# Tuning a nanobody against a plant NTF2 domain

The target is an NTF2 domain-containing protein from the Pentapetalae group of flowering plants, and this sequence may be just one domain of it: MDPDAVAKAFVEHYYSTFDANRSGLANLYRESSMMTFEGQKGSQGIVAKLTSLPFQQCKHSITTVDCQPTGPAGGMLVFVSGNLQLVGEQRALKFSQTFHLMSTLQGDVYVLNDIYRLNHA

The starting binder is a nanobody (VHH): QVQLQESGGGLVQPGGSLRLSCAASGSIFDIKAFGWYRQVPGKERELVATIIGEVLKIFADSARGRFTISRGNAKNTVYLQMNNLKPEDTAVYYCWSREGDGGGEQTWGQGTQVTVSS

Co-folded model of the target and the binder:
Amino acid sequence: MDPDAVAKAFVEHYYSTFDANRSGLANLYRESSMMTFEGQKGSQGIVAKLTSLPFQQCKHSITTVDCQPTGPAGGMLVFVSGNLQLVGEQRALKFSQTFHLMSTLQGDVYVLNDIYRLNHA
Amino acid sequence: QVQLQESGGGLVQPGGSLRLSCAASGSIFDIKAFGWYRQVPGKERELVATIIGEVLKIFADSARGRFTISRGNAKNTVYLQMNNLKPEDTAVYYCWSREGDGGGEQTWGQGTQVTVSS
């Protein structure tokens, strides 16, 4: 499995789904998943949290994607940076997001850890 | 314009297996993702499995461990192997595809009936 190919496919799928219909991200998260969004940590209702965000219409534009395998068990760290454009705003916000992706024995992938930051400085 | 045609549905006994196939045709540019959804009458259509590119797979909890998803060698066909089928797997199964990156064009098939019954 090519880590760069997996990371690229994941990032394309994640943000296209986020920007089009965030509820479609539900199957990427499990009860064991944890998300920190702008410093607020949580492990329950991650998709509900995402859908409650005041991003009515938005577009993520990806600038960088880096990935590293986390060991022989098939985990991957994926770091993403780019810009978030909200409809009605003149300036894009800079964002970064770190995913820890895990592979299952059944060959599917889910997000175990997720850290999202809007970089205001 | 992409068109999707499912096949492989039918009647099977509990514990049995079926392999669903979906072939894409028409004006195909670059199908980036395929998926299988299912719908029981009176309920919303639900995800079963998705494959993005050839490597990234996502399963619903109900499918994990029993179903597998793959793309054919020509990359315009997707398969769902369903093992250890149960009566609750009875549904119409729909093929889905997305062309291109981001909010690319999505296409649905017409559906194929899977019935798990003695």

The site centers on a target helix carrying Val6, Ala9, Phe10, Glu12, His13, Ser16 and Thr17. It extends to helical Asn27 and Leu28 and to a strand bearing Gly107, Asp108 and Val109. The nanobody starts out touching it mostly through CDR2, its second binding loop, with help from the framework.

Every structure and binding effect here is computed, and none of these binders has been made or measured. Numbering runs sequentially along each chain rather than following an antibody scheme. Each variant is built from, and compared with, the incumbent, the best design so far.

## 1. Position 102

Mutating glycine 102 to leucine reduces predicted binding. This CDR3 glycine only grazes the target's Ser16, and with leucine the complex cannot be modelled reliably. Glycine allows backbone shapes that other residues resist, and the loop may need that freedom. The starting design remains the incumbent.

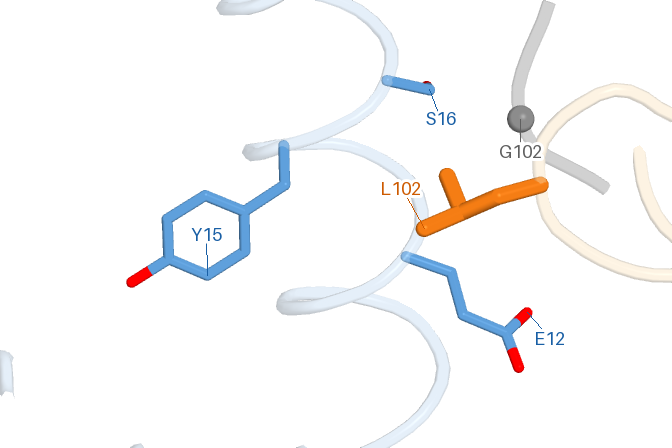
Glycine 102 to leucine near target Glu12, Tyr15 and Ser16, with the old side chain gray, the new one orange and target residues blue. Throughout, dashed lines are the polar contacts of just the one model drawn; the description keeps to bonds found in a majority of the models.

## 2. Positions 55 and 102

Valine 55 to glycine, combined with glycine 102 to proline, also leaves predicted binding reduced. The binder's Val55, in CDR2, rests against the target's Val6. Glycine removes that side chain, while proline restricts the CDR3 backbone. No dependable binding geometry emerges, and either mutation could be responsible. Neither is kept.

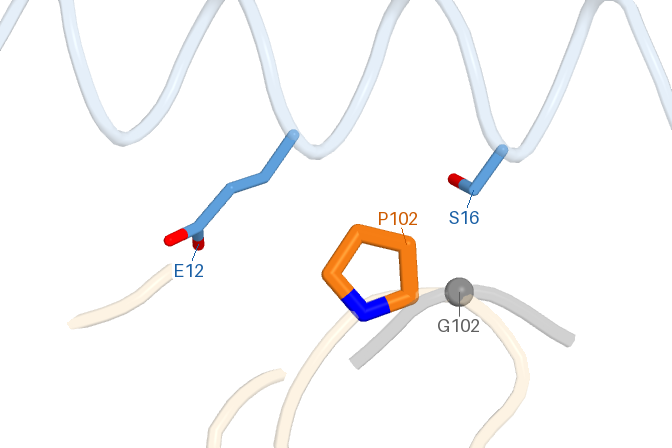
Glycine 102 to proline, with target Glu12 and Ser16.

## 3. Positions 55 and 101

With valine 55 to glutamate and aspartate 101 to glycine, predicted binding is improved. Glu55 reaches the target's Met1, where valine touched Val6. In CDR3, Asp101 sat close to the target's Glu12, pairing negative charge with negative charge, whereas Gly101 makes no lasting contact. Relief of that repulsion is a plausible explanation, but the mutations are not tested separately. Both enter the new incumbent.

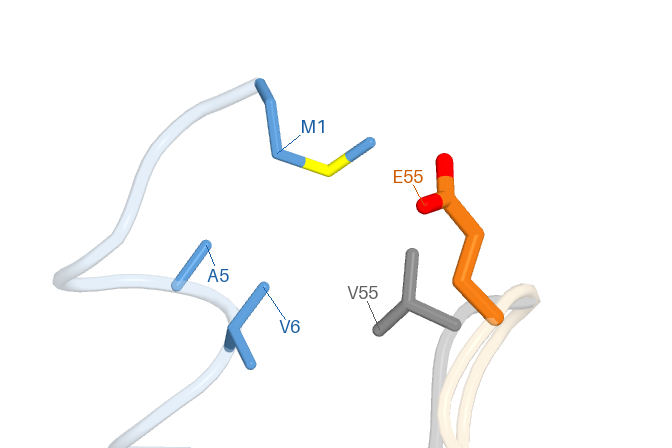
Valine 55 to glutamate, with target Met1, Ala5 and Val6.

## 4. Position 33

Changing alanine 33 to valine sharply reduces predicted binding. The CDR1 alanine just brushes the target's His13, and the valine variant has no trustworthy placement on the target. A light contact need not mean spare room: the branched side chain may crowd the histidine or neighboring binder residues. Alanine stays.

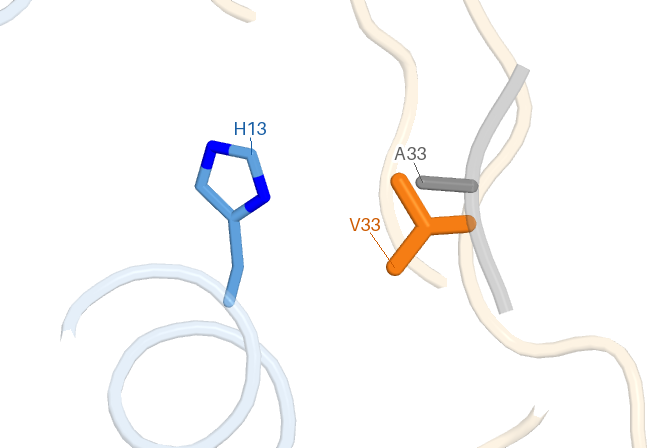
Alanine 33 to valine, with target His13.

## 5. Positions 57 and 98

Lysine 57 to arginine is paired with arginine 98 to leucine, and predicted binding is greatly reduced. In the incumbent, CDR2's Lys57 lies against the target's Asp108 and forms a backbone-to-backbone hydrogen bond with Val109. CDR3's Arg98 makes a salt bridge to the target's Glu12, hydrogen bonds to His13 and touches Ser16.

Leucine cannot supply those polar bonds, which makes it a likely culprit. However, the variant's placement is uncertain, and Arg57 may contribute too. Both mutations are dropped.

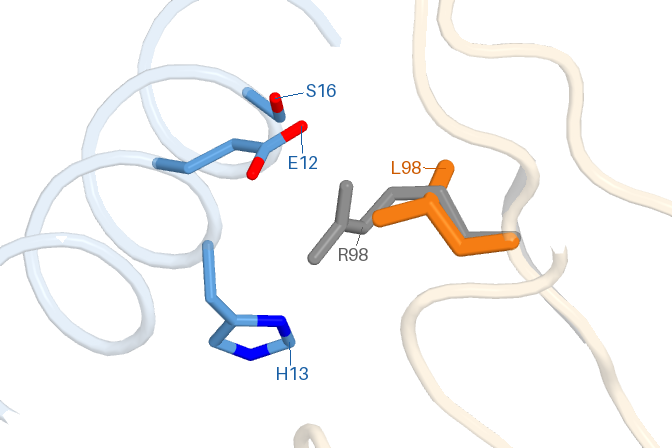
Arginine 98 to leucine, with the variant overlaid on the earlier design's pose beside target Glu12, His13 and Ser16.

## 6. Positions 56 and 57

Predicted binding is heavily reduced by leucine 56 to tryptophan together with lysine 57 to arginine. CDR2's Leu56 nestles among the target's Ala9, Phe10 and Val109, a hydrophobic patch between helix and strand. Tryptophan may be too bulky there, though the arginine is again a possible cause. No reliable complex is found, and the incumbent stands.

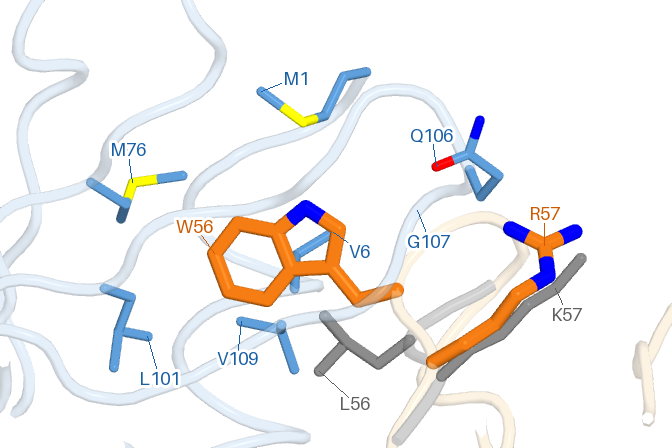
Leucine 56 to tryptophan and lysine 57 to arginine, with target Met1, Val6, Met76, Leu101, Gln106, Gly107 and Val109.

## 7. Position 98

On its own, arginine 98 to phenylalanine strongly reduces predicted binding. The binder no longer settles into a credible position. Like leucine, phenylalanine offers neither charge nor side-chain hydrogen bonds to the target's Glu12, His13 and Ser16. This stretch of helix appears to want a long polar partner, and Arg98 is retained.

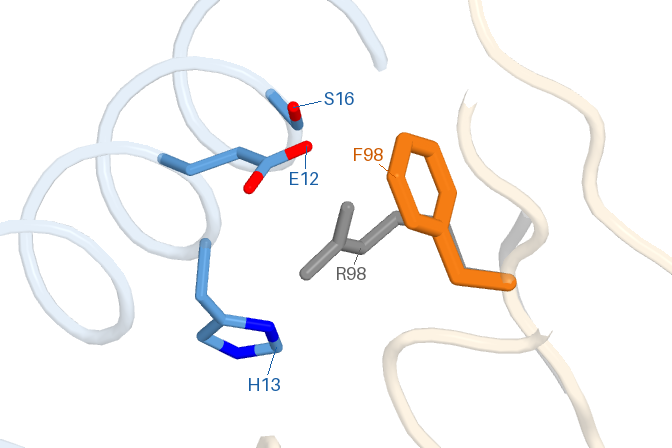
Arginine 98 to phenylalanine, with the variant overlaid on the earlier design's pose beside target Glu12, His13 and Ser16.

## 8. Positions 56 and 102

Combining leucine 56 to arginine with glycine 102 to leucine gives much reduced predicted binding. The variant cannot be placed with confidence. Arginine would bring a charge into the hydrophobic patch around the target's Phe10 and Val109, which is usually costly. Meanwhile Gly102, whose backbone hydrogen bonds to the target's Lys59 in this incumbent, receives a mutation that was already unfavorable alone. The loss cannot be assigned to either one, and both are discarded.

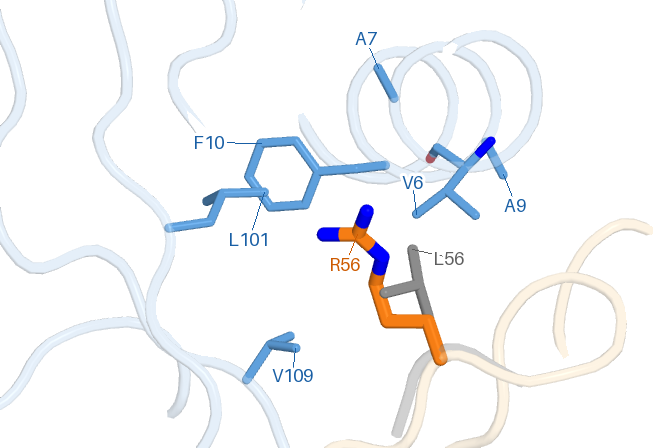
Leucine 56 to arginine, with the variant overlaid on the earlier design's pose beside target Val6, Ala7, Ala9, Phe10, Leu101 and Val109.

## 9. Position 52

When isoleucine 52 is mutated to serine, predicted binding is severely reduced. This CDR2 isoleucine covers the target's Ala9 and His13. Small, polar serine probably leaves that surface poorly filled, and no convincing complex forms in the model. Ile52 remains.

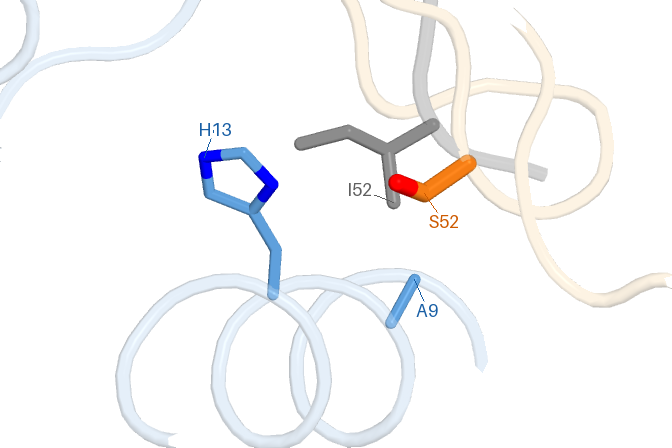
Isoleucine 52 to serine, with target Ala9 and His13.

## 10. Position 57

Mutating lysine 57 to leucine improves predicted binding. Leucine preserves the backbone hydrogen bond with the target's Val109 and the contact with Asp108, and it also leans on Gly107. Lysine might look like the natural partner for an aspartate, but it was making no salt bridge. A compact nonpolar side chain seems to fit this strand better. Leu57 joins the incumbent.

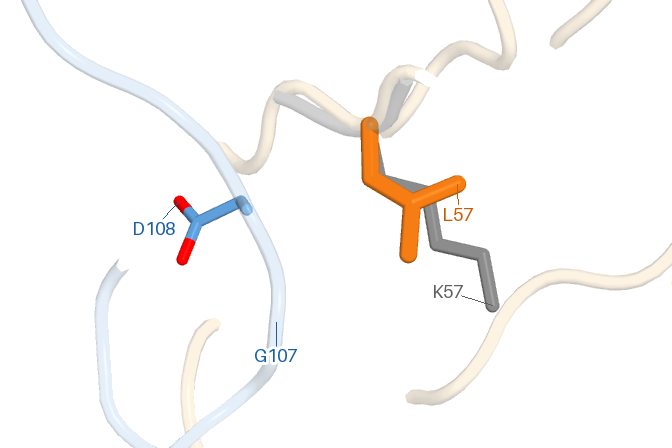
Lysine 57 to leucine, with target Gly107 and Asp108.

## 11. Positions 52 and 59

Isoleucine 52 to leucine plus phenylalanine 59 to histidine reduces predicted binding by a wide margin. Locally, little seems lost. Leu52 still touches the target's Ala9 and His13, while His59 in CDR2 keeps phenylalanine's packing and backbone hydrogen bond with the target's Asp108 and adds another hydrogen bond to it.

Elsewhere, the binder's framework Arg64 shifts its packing from the target's Gln106 and Asp108 to the like-charged Arg30, and the binder's Lys32 leaves the target's Glu12. These shifts may account for the loss, but cannot be traced to one mutation. The pair is rejected.

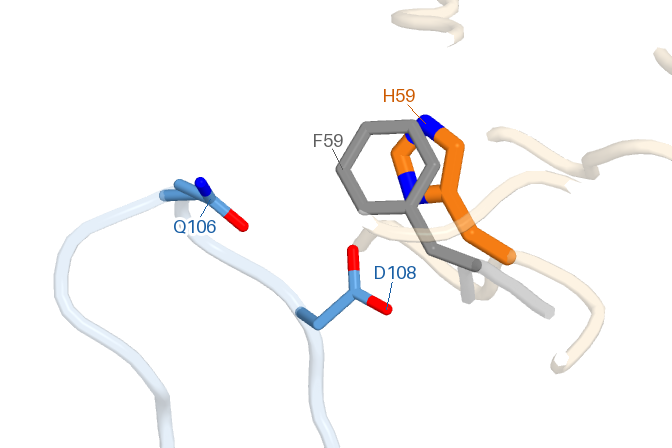
Phenylalanine 59 to histidine, with target Gln106 and Asp108.

## 12. Positions 53 and 54

After glycine 53 to glutamate and glutamate 54 to aspartate, both in CDR2, predicted binding is essentially unchanged. Glu53 makes firmer contact with the target's Ala9 than glycine did, but brings negative charge near Glu12. Position 54 has no persistent contact either way.

The binder's Glu55 trades the target's Met1 for Ala5 and Ala9, and its Arg98 gains a hydrogen bond to the target's Ser16. Gains and costs may simply cancel. The incumbent holds.

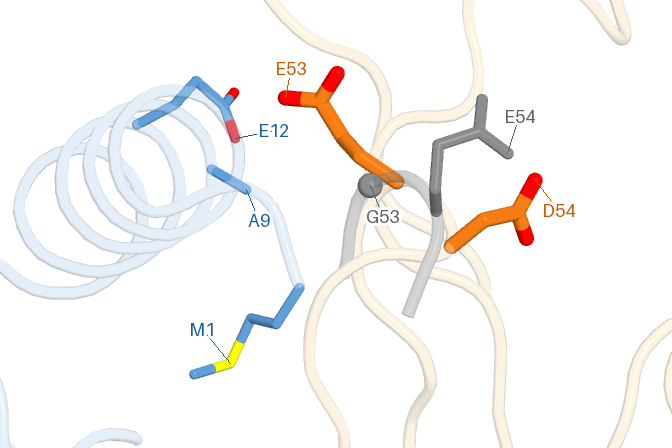
Glycine 53 to glutamate and glutamate 54 to aspartate, with target Met1, Ala9 and Glu12.

## 13. Position 32

Lysine 32 to leucine yields greatly improved predicted binding. The CDR1 lysine touched only the target's Glu12, whereas leucine lies across Ala9, Glu12 and His13. CDR3 adjusts as well: Trp96 meets the target's His13, Arg98 hydrogen bonds to Thr17, and the Gly101 backbone hydrogen bonds to Glu12.

The binder's Arg98 loses its salt bridge with Glu12, so that bond is evidently dispensable in this setting. Broader coverage of the helix and the new hydrogen bonds probably outweigh it. This variant becomes the incumbent.

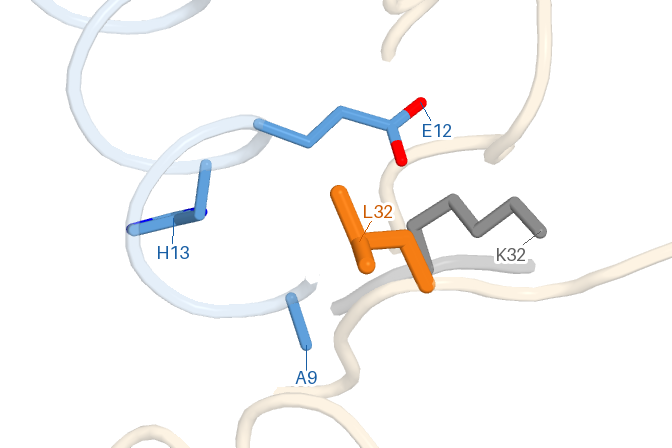
Lysine 32 to leucine, with target Ala9, Glu12 and His13.

## 14. Positions 58 and 101

With isoleucine 58 to methionine and glycine 101 to lysine, predicted binding is steeply reduced. CDR2's Ile58 touches the target's Asn27 and Leu28, but methionine holds only Leu28. Lys101 forfeits glycine's backbone hydrogen bond to the target's Glu12 and finds no stable partner, despite its complementary charge. Either loss could matter, and neither mutation is carried forward.

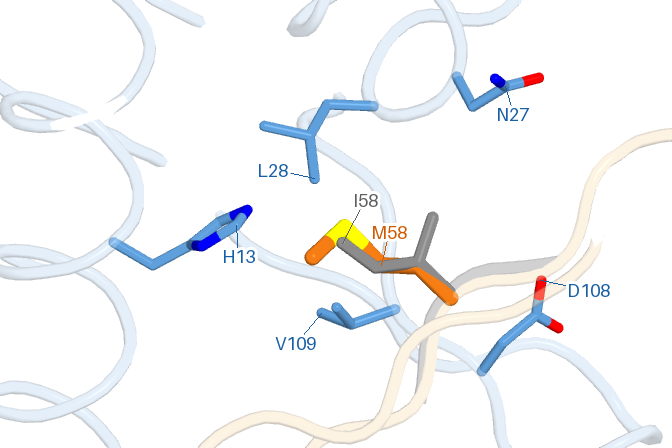
Isoleucine 58 to methionine, with target His13, Asn27, Leu28, Asp108 and Val109.

## 15. Position 59

Mutating phenylalanine 59 to tryptophan causes a large reduction in predicted binding. The bigger ring spreads over the target's Gln106, Gly107 and Asp108, but the backbone hydrogen bond to Asp108 disappears. The extra bulk may pull the binder's backbone out of line, at a cost that wider contact does not repay. Phe59 stays.

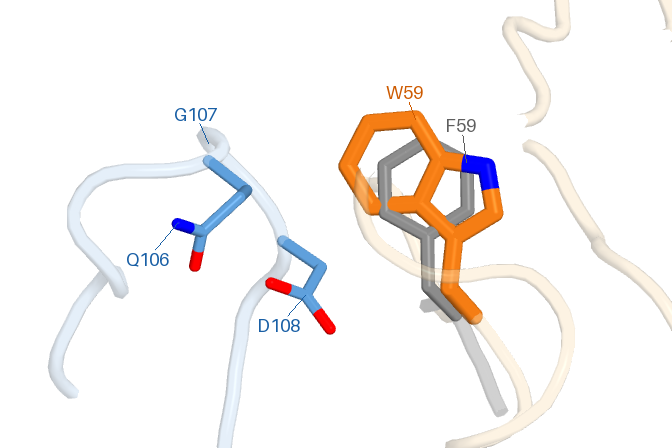
Phenylalanine 59 to tryptophan, with target Gln106, Gly107 and Asp108.

## 16. Position 106

Shortening the binder's glutamine 106 to asparagine reduces predicted binding. This CDR3 glutamine skims the target's Ala20, and asparagine has no consistent contact. So faint an interaction does little to explain the result. Glutamine is kept.

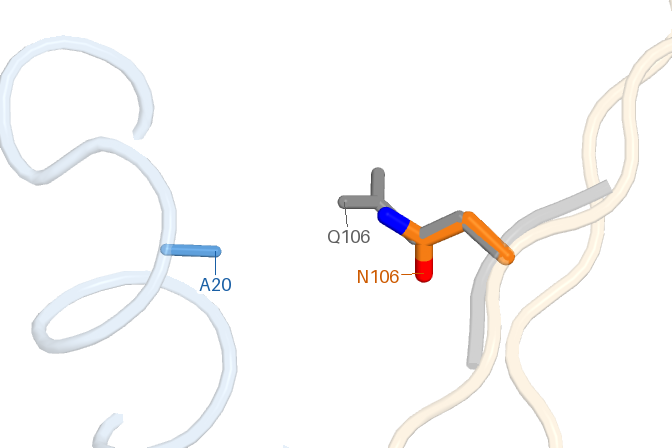
Binder glutamine 106 to asparagine, with target Ala20.

## The resulting nanobody

The best design overall is variant 13, which carries lysine 32 to leucine, valine 55 to glutamate, lysine 57 to leucine and aspartate 101 to glycine. Its predicted binding is greatly improved over the start, and its interface is modelled with confidence.

Its sequence is: QVQLQESGGGLVQPGGSLRLSCAASGSIFDILAFGWYRQVPGKERELVATIIGEELLIFADSARGRFTISRGNAKNTVYLQMNNLKPEDTAVYYCWSREGGGGGEQTWGQGTQVTVSS

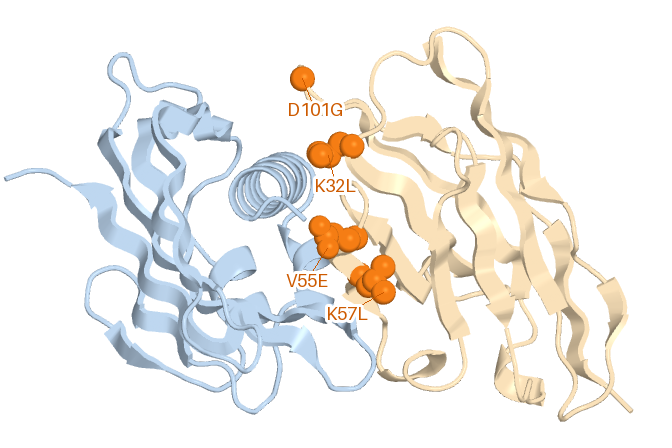
The whole final complex, with the target pale blue, the binder pale orange and side chains that differ from the start as orange spheres.

## What this target wants from a binder

The predictions favor medium-sized hydrophobic side chains along the target's first helix. The binder's Leu32 and Ile52 cover the face around Ala9 and His13, while its Leu56 sits among Val6, Phe10 and Val109. Nearby, the binder's Leu47 meets the target's Asn27, and its Ile58 meets Asn27 and Leu28.

Along the target's strand, the models favor backbone hydrogen bonds with close packing: binder Leu57 bonds to Val109 and binder Phe59 to Asp108, which also forms a salt bridge with binder Arg64. In CDR3, they favor Trp96 against the target's His13, a long polar Arg98 bonding to His13 and Thr17, and glycines at 101 and 102. The binder's Glu55 is accommodated beside the target's Met1 and Val6.

The clearest things to avoid, each predicted to hurt on its own, are valine at binder position 33, serine at 52, tryptophan at 59, phenylalanine at 98, leucine at 102 and asparagine at 106. Bulk or charge at 56 is suspect, though tested only in combination. An acidic target neighbor is not reason enough to use lysine: at binder positions 32 and 57, the predictions favor leucine.